Student: The target is a DUF4440 domain-containing protein from Adineta steineri. What is its site like?

Tutor: It spans helices, strands and loops, mixing aromatic and aliphatic side chains with many acidic ones.

Student: The target sequence is: MTLPLTPSELSAALSSSFEEDKDLLGTHPNPLQMTDEQAKAIVEAGNRYYLRLHWGRQFDEQLMNCFSKHVHVYENGFPGGPSIGREPLGRAIKDDYLDGKLYMTNLKVHEVIRTGQYLLEWSTWEENDGEKGYYSIVWIYEDGLWRRKWEIFT

The starting binder, a nanobody, is: QVQLVETGGGLVQAGGSLRLSCAASGNIDDINRMGWFRQAPGKQRELVAAISRGGFTNYADSVKGRFTISRDNTKGSVYLQMNSLKPEDTAVYYCAARELGDPYFGYQYWGRGTQVTVSS

Predicted structure:
């Protein structure tokens, strides 16, 4: 097993530019008028865009552009129930990643399903500590960009 | 589902020590990160310490060098050894766990909390 790449090395290894990925996130606002290939490309670009901001520690832009204004933070059992909005999510991200010792190394898209006004992503995440897992998340088109709104747990 | 139960809170003098324990039950194989958060009255909840399944730890600056998080993967238990306690450590302490399927949204499972009070 090789040592994990640094954030700078990971960013440099991406084949697309930051601007290309951001531009793609603004395309095809209606899932009924895109192909499966376009849907997957949008989510893949959104994941690369997210990761570049993550590796660059640009958490404010990440929150503004990658997540819905009404993103749901699922908190089963905490008094007061689940949190809504970017502010509680920003605290959660900073709790995990602000010091730079832990970081995501990959978000690999396996499938994107178009349904109604949503894109449903099924993917794998990986972190530099060797942890990985599958995840599913719902995307919506909001304020000119495809953004994450909530998770689906299986 | 995962259920978390904290024990070990109480009243202690400044400079003293406490050890918090958190027992997880249910689908514990689905848990990645576990951690301790605290919330004082009128303040936002804050991370104290977290530990990944593989033992990778993270601490709030305010507790580094004083608190140690540890984990028993066999039992699904997490512990917080709190040394050199200060009055500002007074809070309700919550155990939390992150599901493997959540790369973005923090911690999904929470205990009911245990009170820690540090008197001067």
């Amino acid at each position: 097993m090789t040592l994990p790449l640094t954030p700078s090395e990971l960013s440099a290894a991406l084949s697309s530019s930051f601007e290309e990925d951001k531009d793609l996130l603004g395309t095809h606002p209606n899932p009924l008028q895109m192909t499966d290939e376009q849907a997957k490309a949008i989510v893949e670009a959104g994941n690369r865009y997210y990761l570049r901001l993550h590796w660059g520690r640009q958490f404010d832009e990440q929150l503004m552009n990658c997540f819905s204004k009404h993103v749901h933070v699922y908190e089963n059992g905490f008094p007061g129930g689940p949190s809504i909005g970017r502010e509680p999510l920003g605290r959660a991200i900073k709790d995990d990643y602000l010091d730079g010792k832990l970081y995501m190394t990959n978000l690999k898209v396996h499938e994107v399903i178009r349904t109604g006004q949503y894109l449903l992503e099924w993917s794998t995440w990986e972190e530099n500590d060797g942890e990985k897992g599958y995840y599913s998340i719902v995307w919506i088109y909001e304020d000119g960009l495809w953004r994450r709104k909530w998770e689906i747990f299986t | 589902q995962v259920q978390l139960v904290e024990t070990g809170g109480g009243l202690v003098q400044a400079g003293g020590s406490l050890r918090l324990s958190c027992a997880a039950s249910g689908n514990i194989d689905d848990i990645n990160r576990m951690g301790w958060f605290r919330q004082a009255p009128g303040k936002q909840r804050e991370l104290v310490a977290a530990i990944s399944r593989g033992g990778f730890t993270n601490y709030a600056d305010s507790v580094k060098g004083r608190f140690t998080i540890s984990r028993d993967n066999t039992k699904g238990s997490v512990y917080l050894q709190m040394n050199s306690l200060k009055p500002e450590d007074t809070a309700v302490y919550y155990c939390a766990a992150r599901e493997l399927g959540d790369p973005y949204f923090g911690y999904q499972y929470w205990g009911r909390g245990t009170q820690v009070t540090v008197s001067s």

Tutor: Numbering is sequential along each chain, without an antibody scheme. All structures and binding effects here are computed and would need experiments to confirm them.

Student: What does the first step, G54R/F56L in CDR2, do?

Tutor: G54 grazes target E131, while F56 rests against target K101, L102 and D129. Predicted binding is essentially unchanged, so the start remains our baseline, the best design so far. R54 forms a salt bridge with E131, but L56 keeps only the L102 contact, so gain and loss may cancel.

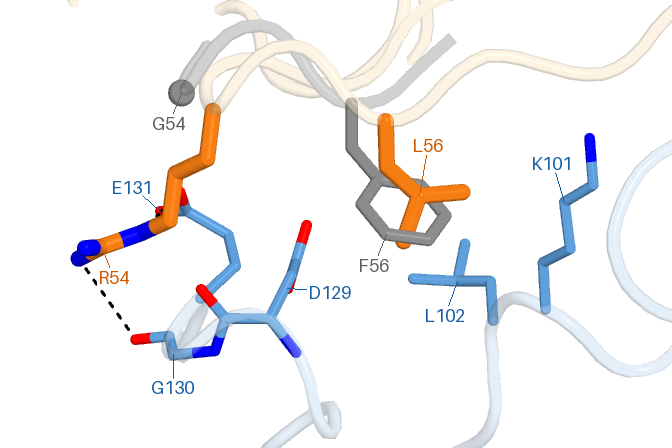
G54R/F56L near target K101, L102, D129 and E131, with old side chains gray, new ones orange and target residues blue. Each close-up shows one of several predicted models, with close polar atoms joined by dashes; the description keeps to bonds found in a majority of the models.

Student: And D102A/Y104F in CDR3?

Tutor: D102 lies against target E151 and F153. Y104 occupies a pocket lined by target Y50, M104, Y135 and I137, and hydrogen-bonds to R148. Predicted binding is improved, and both replacements are kept. A102 still touches F153, F104 stays in the pocket, and the binder backbone at 104 and 105 now bonds to E151. Removing an acid beside E151 plausibly relieves repulsion, though the two effects are not separated.

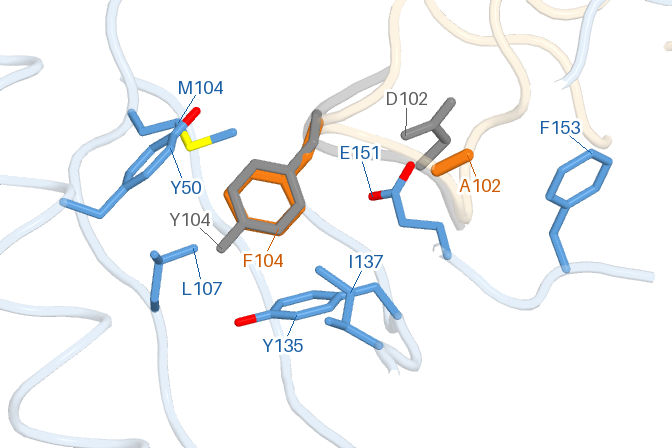
D102A/Y104F with target Y50, Y135, E151 and F153.

Student: What about N58T/F104Y/F105G?

Tutor: N58 in CDR2 bonds to the backbone of target D95, F104 fills the pocket, and F105 contacts target F67, V71 and L89. The calculation strongly disfavors this step. No reliable pose emerges, so contacts cannot explain it, although glycine might loosen CDR3.

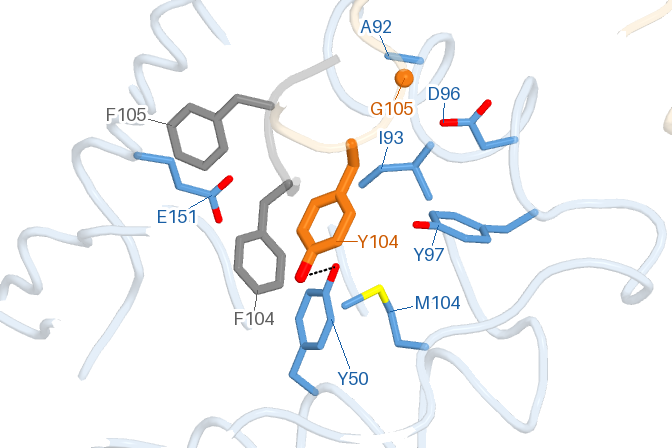
F104Y/F105G with target Y50, D96, Y97 and E151.

Student: How does F56Q/F104L/Y109M fare?

Tutor: F56 lies on target K101, L102 and D129, F104 is in the pocket, and Y109 in CDR3 touches target N76. Predicted binding is weaker. Q56 bonds to the K101 backbone, but L104 no longer reaches target Y50, L107 or I137, M109 makes no lasting contact, and the pose shifts. An underfilled pocket may contribute.

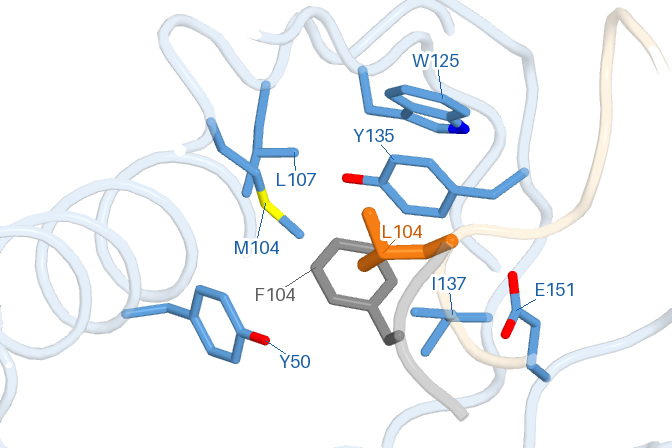
F104L among target Y50, M104, W125 and Y135.

Student: What happens with N58R/G101S?

Tutor: N58 has its bond to target D95, and G101 in CDR3 only skims the target around Y134 and F153. The modelled interface improves, making this the baseline. R58 forms salt bridges with target D96 and D99 and leans on L102, while S101 remains marginal. The contacts suggest that arginine suits this acidic patch, but its effect is not isolated.

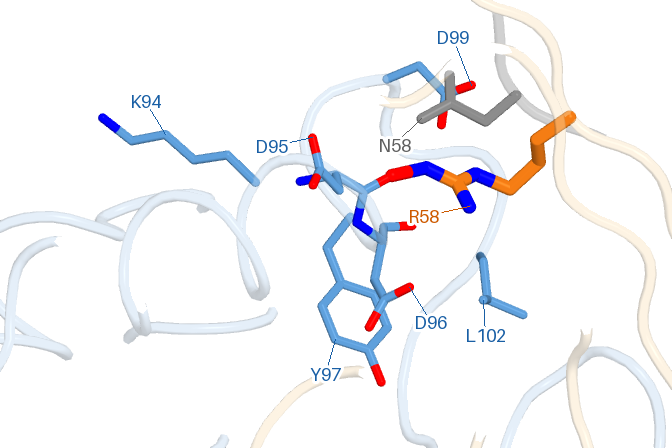
N58R beside target D95, D96, D99 and L102.

Student: And S52G/R98Y/F105T?

Tutor: S52 in CDR2 brushes target D129 and E131, R98 in CDR3 pairs with target D96, and F105 contacts target F67, V71 and L89. Predicted binding is greatly reduced. The binder cannot be placed with confidence, so blaming the loss of R98's charge is only a guess.

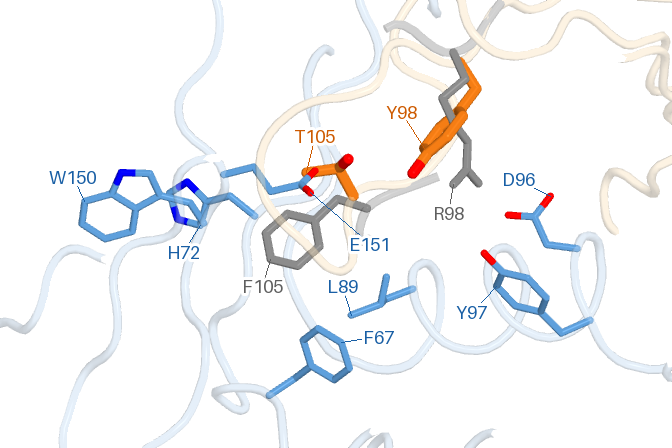
R98Y/F105T laid onto the earlier pose, near target F67, L89, D96 and E151.

Student: What does S101K/F104Y do?

Tutor: S101 hardly touches target Y134, while F104 sits in the pocket with its backbone bonded to target E151. The pair is predicted to be deleterious. Binder K101 now rests on Y134, and Y104 bonds to target R148 and Y97, but the E151 bond goes, as does the one from binder L100 to target W125. Accommodating the hydroxyl may displace the loop, though lysine could also contribute.

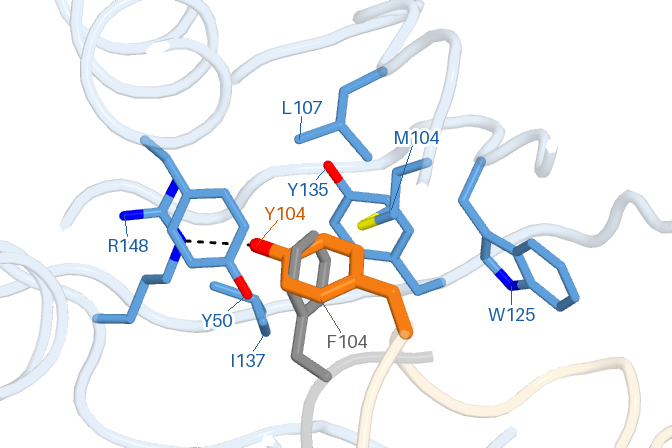
F104Y with target Y50, W125, Y135 and R148.

Student: How about N32A/F105A/Q108L?

Tutor: N32 in CDR1 touches target E131, and F105 covers target F67, V71 and L89. Q108 in CDR3 lies against target Y74 and F153, with a backbone bond to N76. Predicted binding is stronger, and all three join the baseline. A32 barely reaches E131, and A105 gives up the ring's packing but keeps its backbone bond to target E151. L108 retains the glutamine's contacts and may suit those aromatic neighbors better. Binder R33 also gains a backbone bond to target E131, and framework R45 a salt bridge to target D95, so the benefit may be spread out.

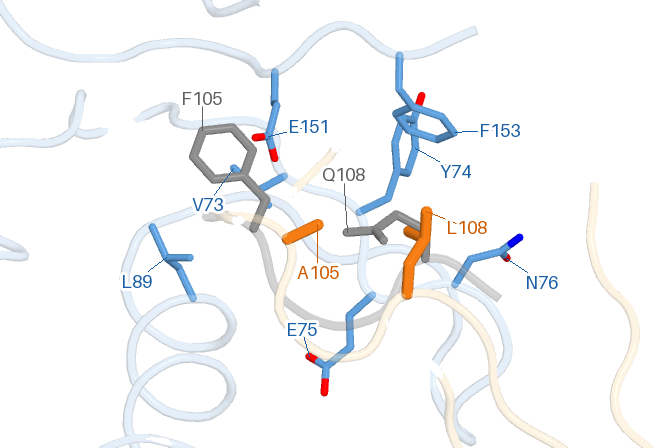
F105A/Q108L near target Y74, N76, L89 and F153.

Student: What follows from R33D/L100I?

Tutor: R33 in CDR1 forms salt bridges with target D96, E127 and D129, and the backbone of L100 in CDR3 bonds to target W125. The modelled interface deteriorates sharply. I100 keeps that bond and adds packing, but D33 faces target E127, D129 and E131. Repulsion between acids is the likely cause.

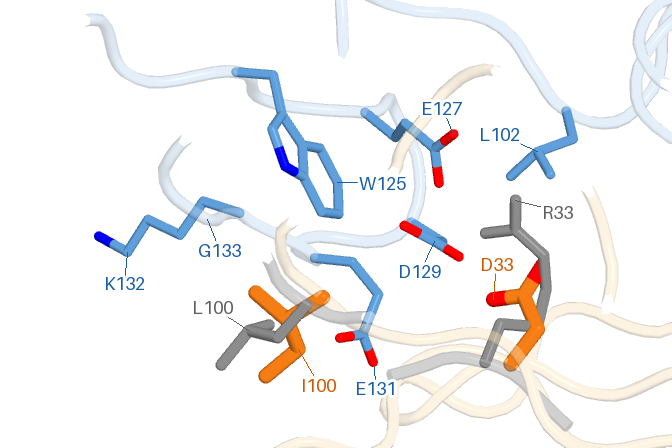
R33D/L100I with target W125, E127, D129 and E131.

Student: And R53Y/Y107L?

Tutor: R53 in CDR2 bonds through its backbone to target E131, while Y107 in CDR3 touches and hydrogen-bonds to target D96. Predicted binding is much weaker. Y53 preserves the backbone bond, but the new leucine finds no steady partner, and salt bridges to target D95, D99 and D129 disappear. Losing both a hydroxyl and a positive charge near acids may explain this.

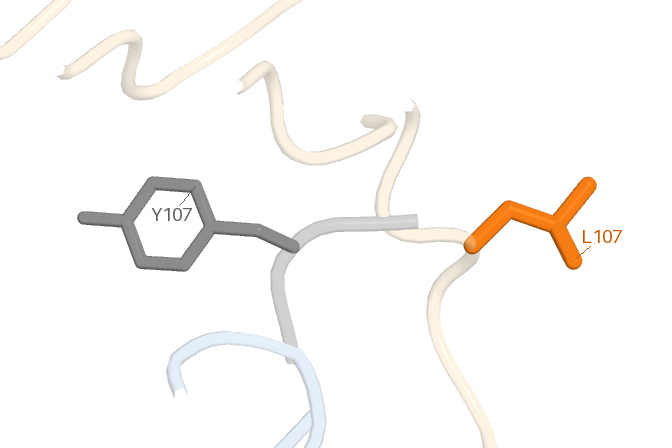
Y107L with the old binder laid onto the new pose and no target residue close enough to draw.

Student: What about S52D/F56S?

Tutor: In the baseline both residues touch target D129, and S52 also meets E131. This step is strongly disfavored by the calculation. D52 puts a negative charge beside D129, S56 loses steady contact, and binder R53 loses its bond to E131. Repulsion and lost packing probably combine.

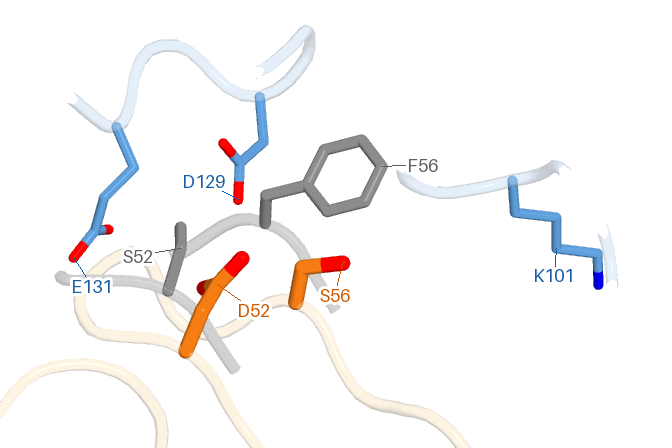
S52D/F56S near target K101, D129 and E131.

Student: How does F56G/P103Y/L108F turn out?

Tutor: F56 touches target D129, P103 in CDR3 nestles against target W125 and Y135, and L108 meets target Y74 and F153. It is predicted to be highly deleterious. There is no dependable pose to interpret, though larger rings might crowd CDR3.

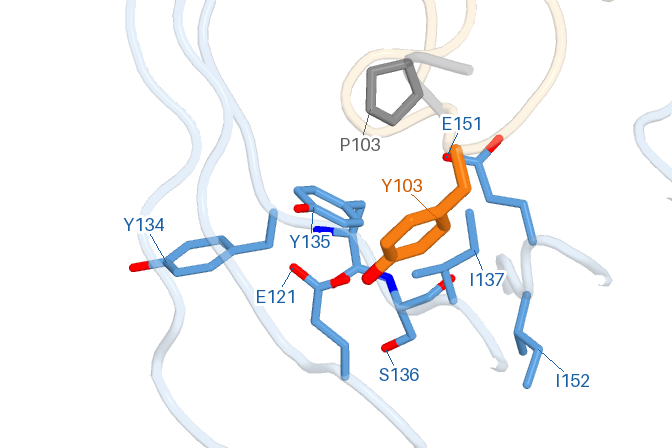
P103Y laid onto the earlier pose, near target Y134, Y135, I137 and E151.

Student: And R98H/Y107H?

Tutor: Both old residues engage target D96, R98 by a salt bridge and Y107 by a hydrogen bond. Predicted binding is sharply reduced. H98 has no stable contact, and H107 only grazes target N76. Histidine is shorter and mostly uncharged, so it probably serves D96 poorly.

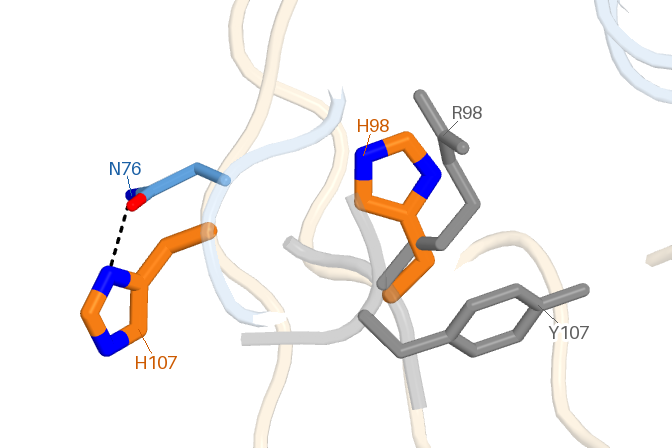
R98H/Y107H near target N76, with the old binder laid onto the new pose.

Student: What does A32L/R58N/P103Y do?

Tutor: A32 skims target E131, R58 pairs with target D96 and D99, and P103 rests on target W125 and Y135. The modelled interface deteriorates greatly. L32 reaches W125 and Y103 enters the pocket, but N58 lacks the salt bridges, and binder R33 loses its links to target D129 and E131. The added packing apparently cannot offset lost charge pairing or, possibly, the loss of proline's rigidity.

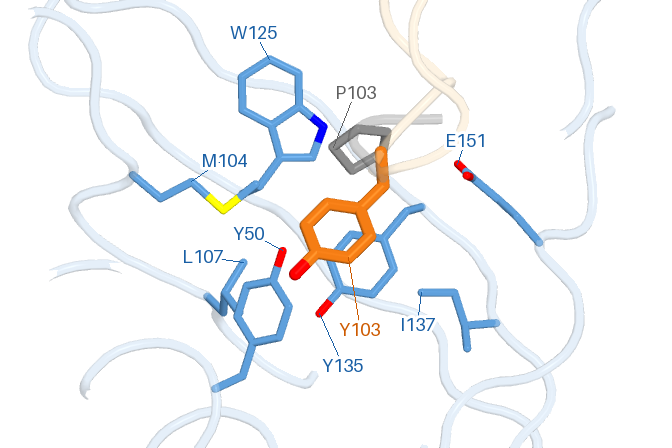
P103Y among target Y50, M104, W125 and Y135.

Student: What about S52V/L108A?

Tutor: S52 contacts target D129 and E131, and L108 lies against target Y74 and F153. Predicted binding is far weaker. Without a trustworthy pose the cause is uncertain: valine may fit poorly among the acids, or alanine may be too small to cover the rings.

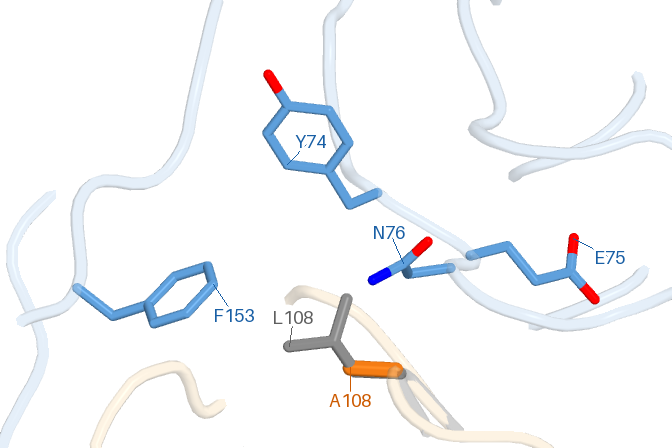
L108A laid onto the earlier pose, beside target Y74, N76 and F153.

Student: Which design is best overall?

Tutor: The one carrying N32A/N58R/G101S/D102A/Y104F/F105A/Q108L, whose predicted binding is much stronger than the start's and whose interface is modelled with confidence. Its sequence is: QVQLVETGGGLVQAGGSLRLSCAASGNIDDIARMGWFRQAPGKQRELVAAISRGGFTRYADSVKGRFTISRDNTKGSVYLQMNSLKPEDTAVYYCAARELSAPFAGYLYWGRGTQVTVSS

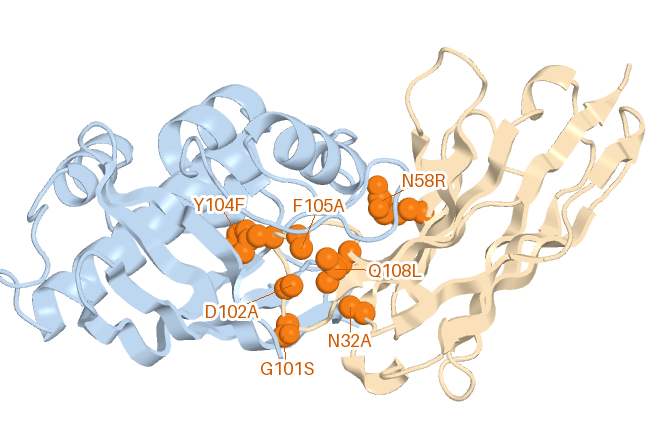
The whole final complex, with the target pale blue, the binder pale orange and side chains that differ from the start as orange spheres.

Student: So what does this target want from a binder?

Tutor: The predictions favor arginines at binder positions 33, 58 and 98, facing the acidic patch of target D96, D99, E127 and D129. Binder Y107 adds a hydrogen bond to D96, with the small, polar S52 beside D129. On the nonpolar surfaces, they favor P103 against target W125 and Y135, F104 in the pocket, and L108 against target Y74 and F153. CDR3 backbone bonds to target N76, W125 and E151 complete the fit, and alanine suffices at binder position 105.

The calculation disfavors designs that put acids at binder positions 33 or 52, strip away the partners of target D96, place tyrosine at 103, or swap F104 for leucine or tyrosine. Since the replacements come in groups, each of these preferences remains an inference.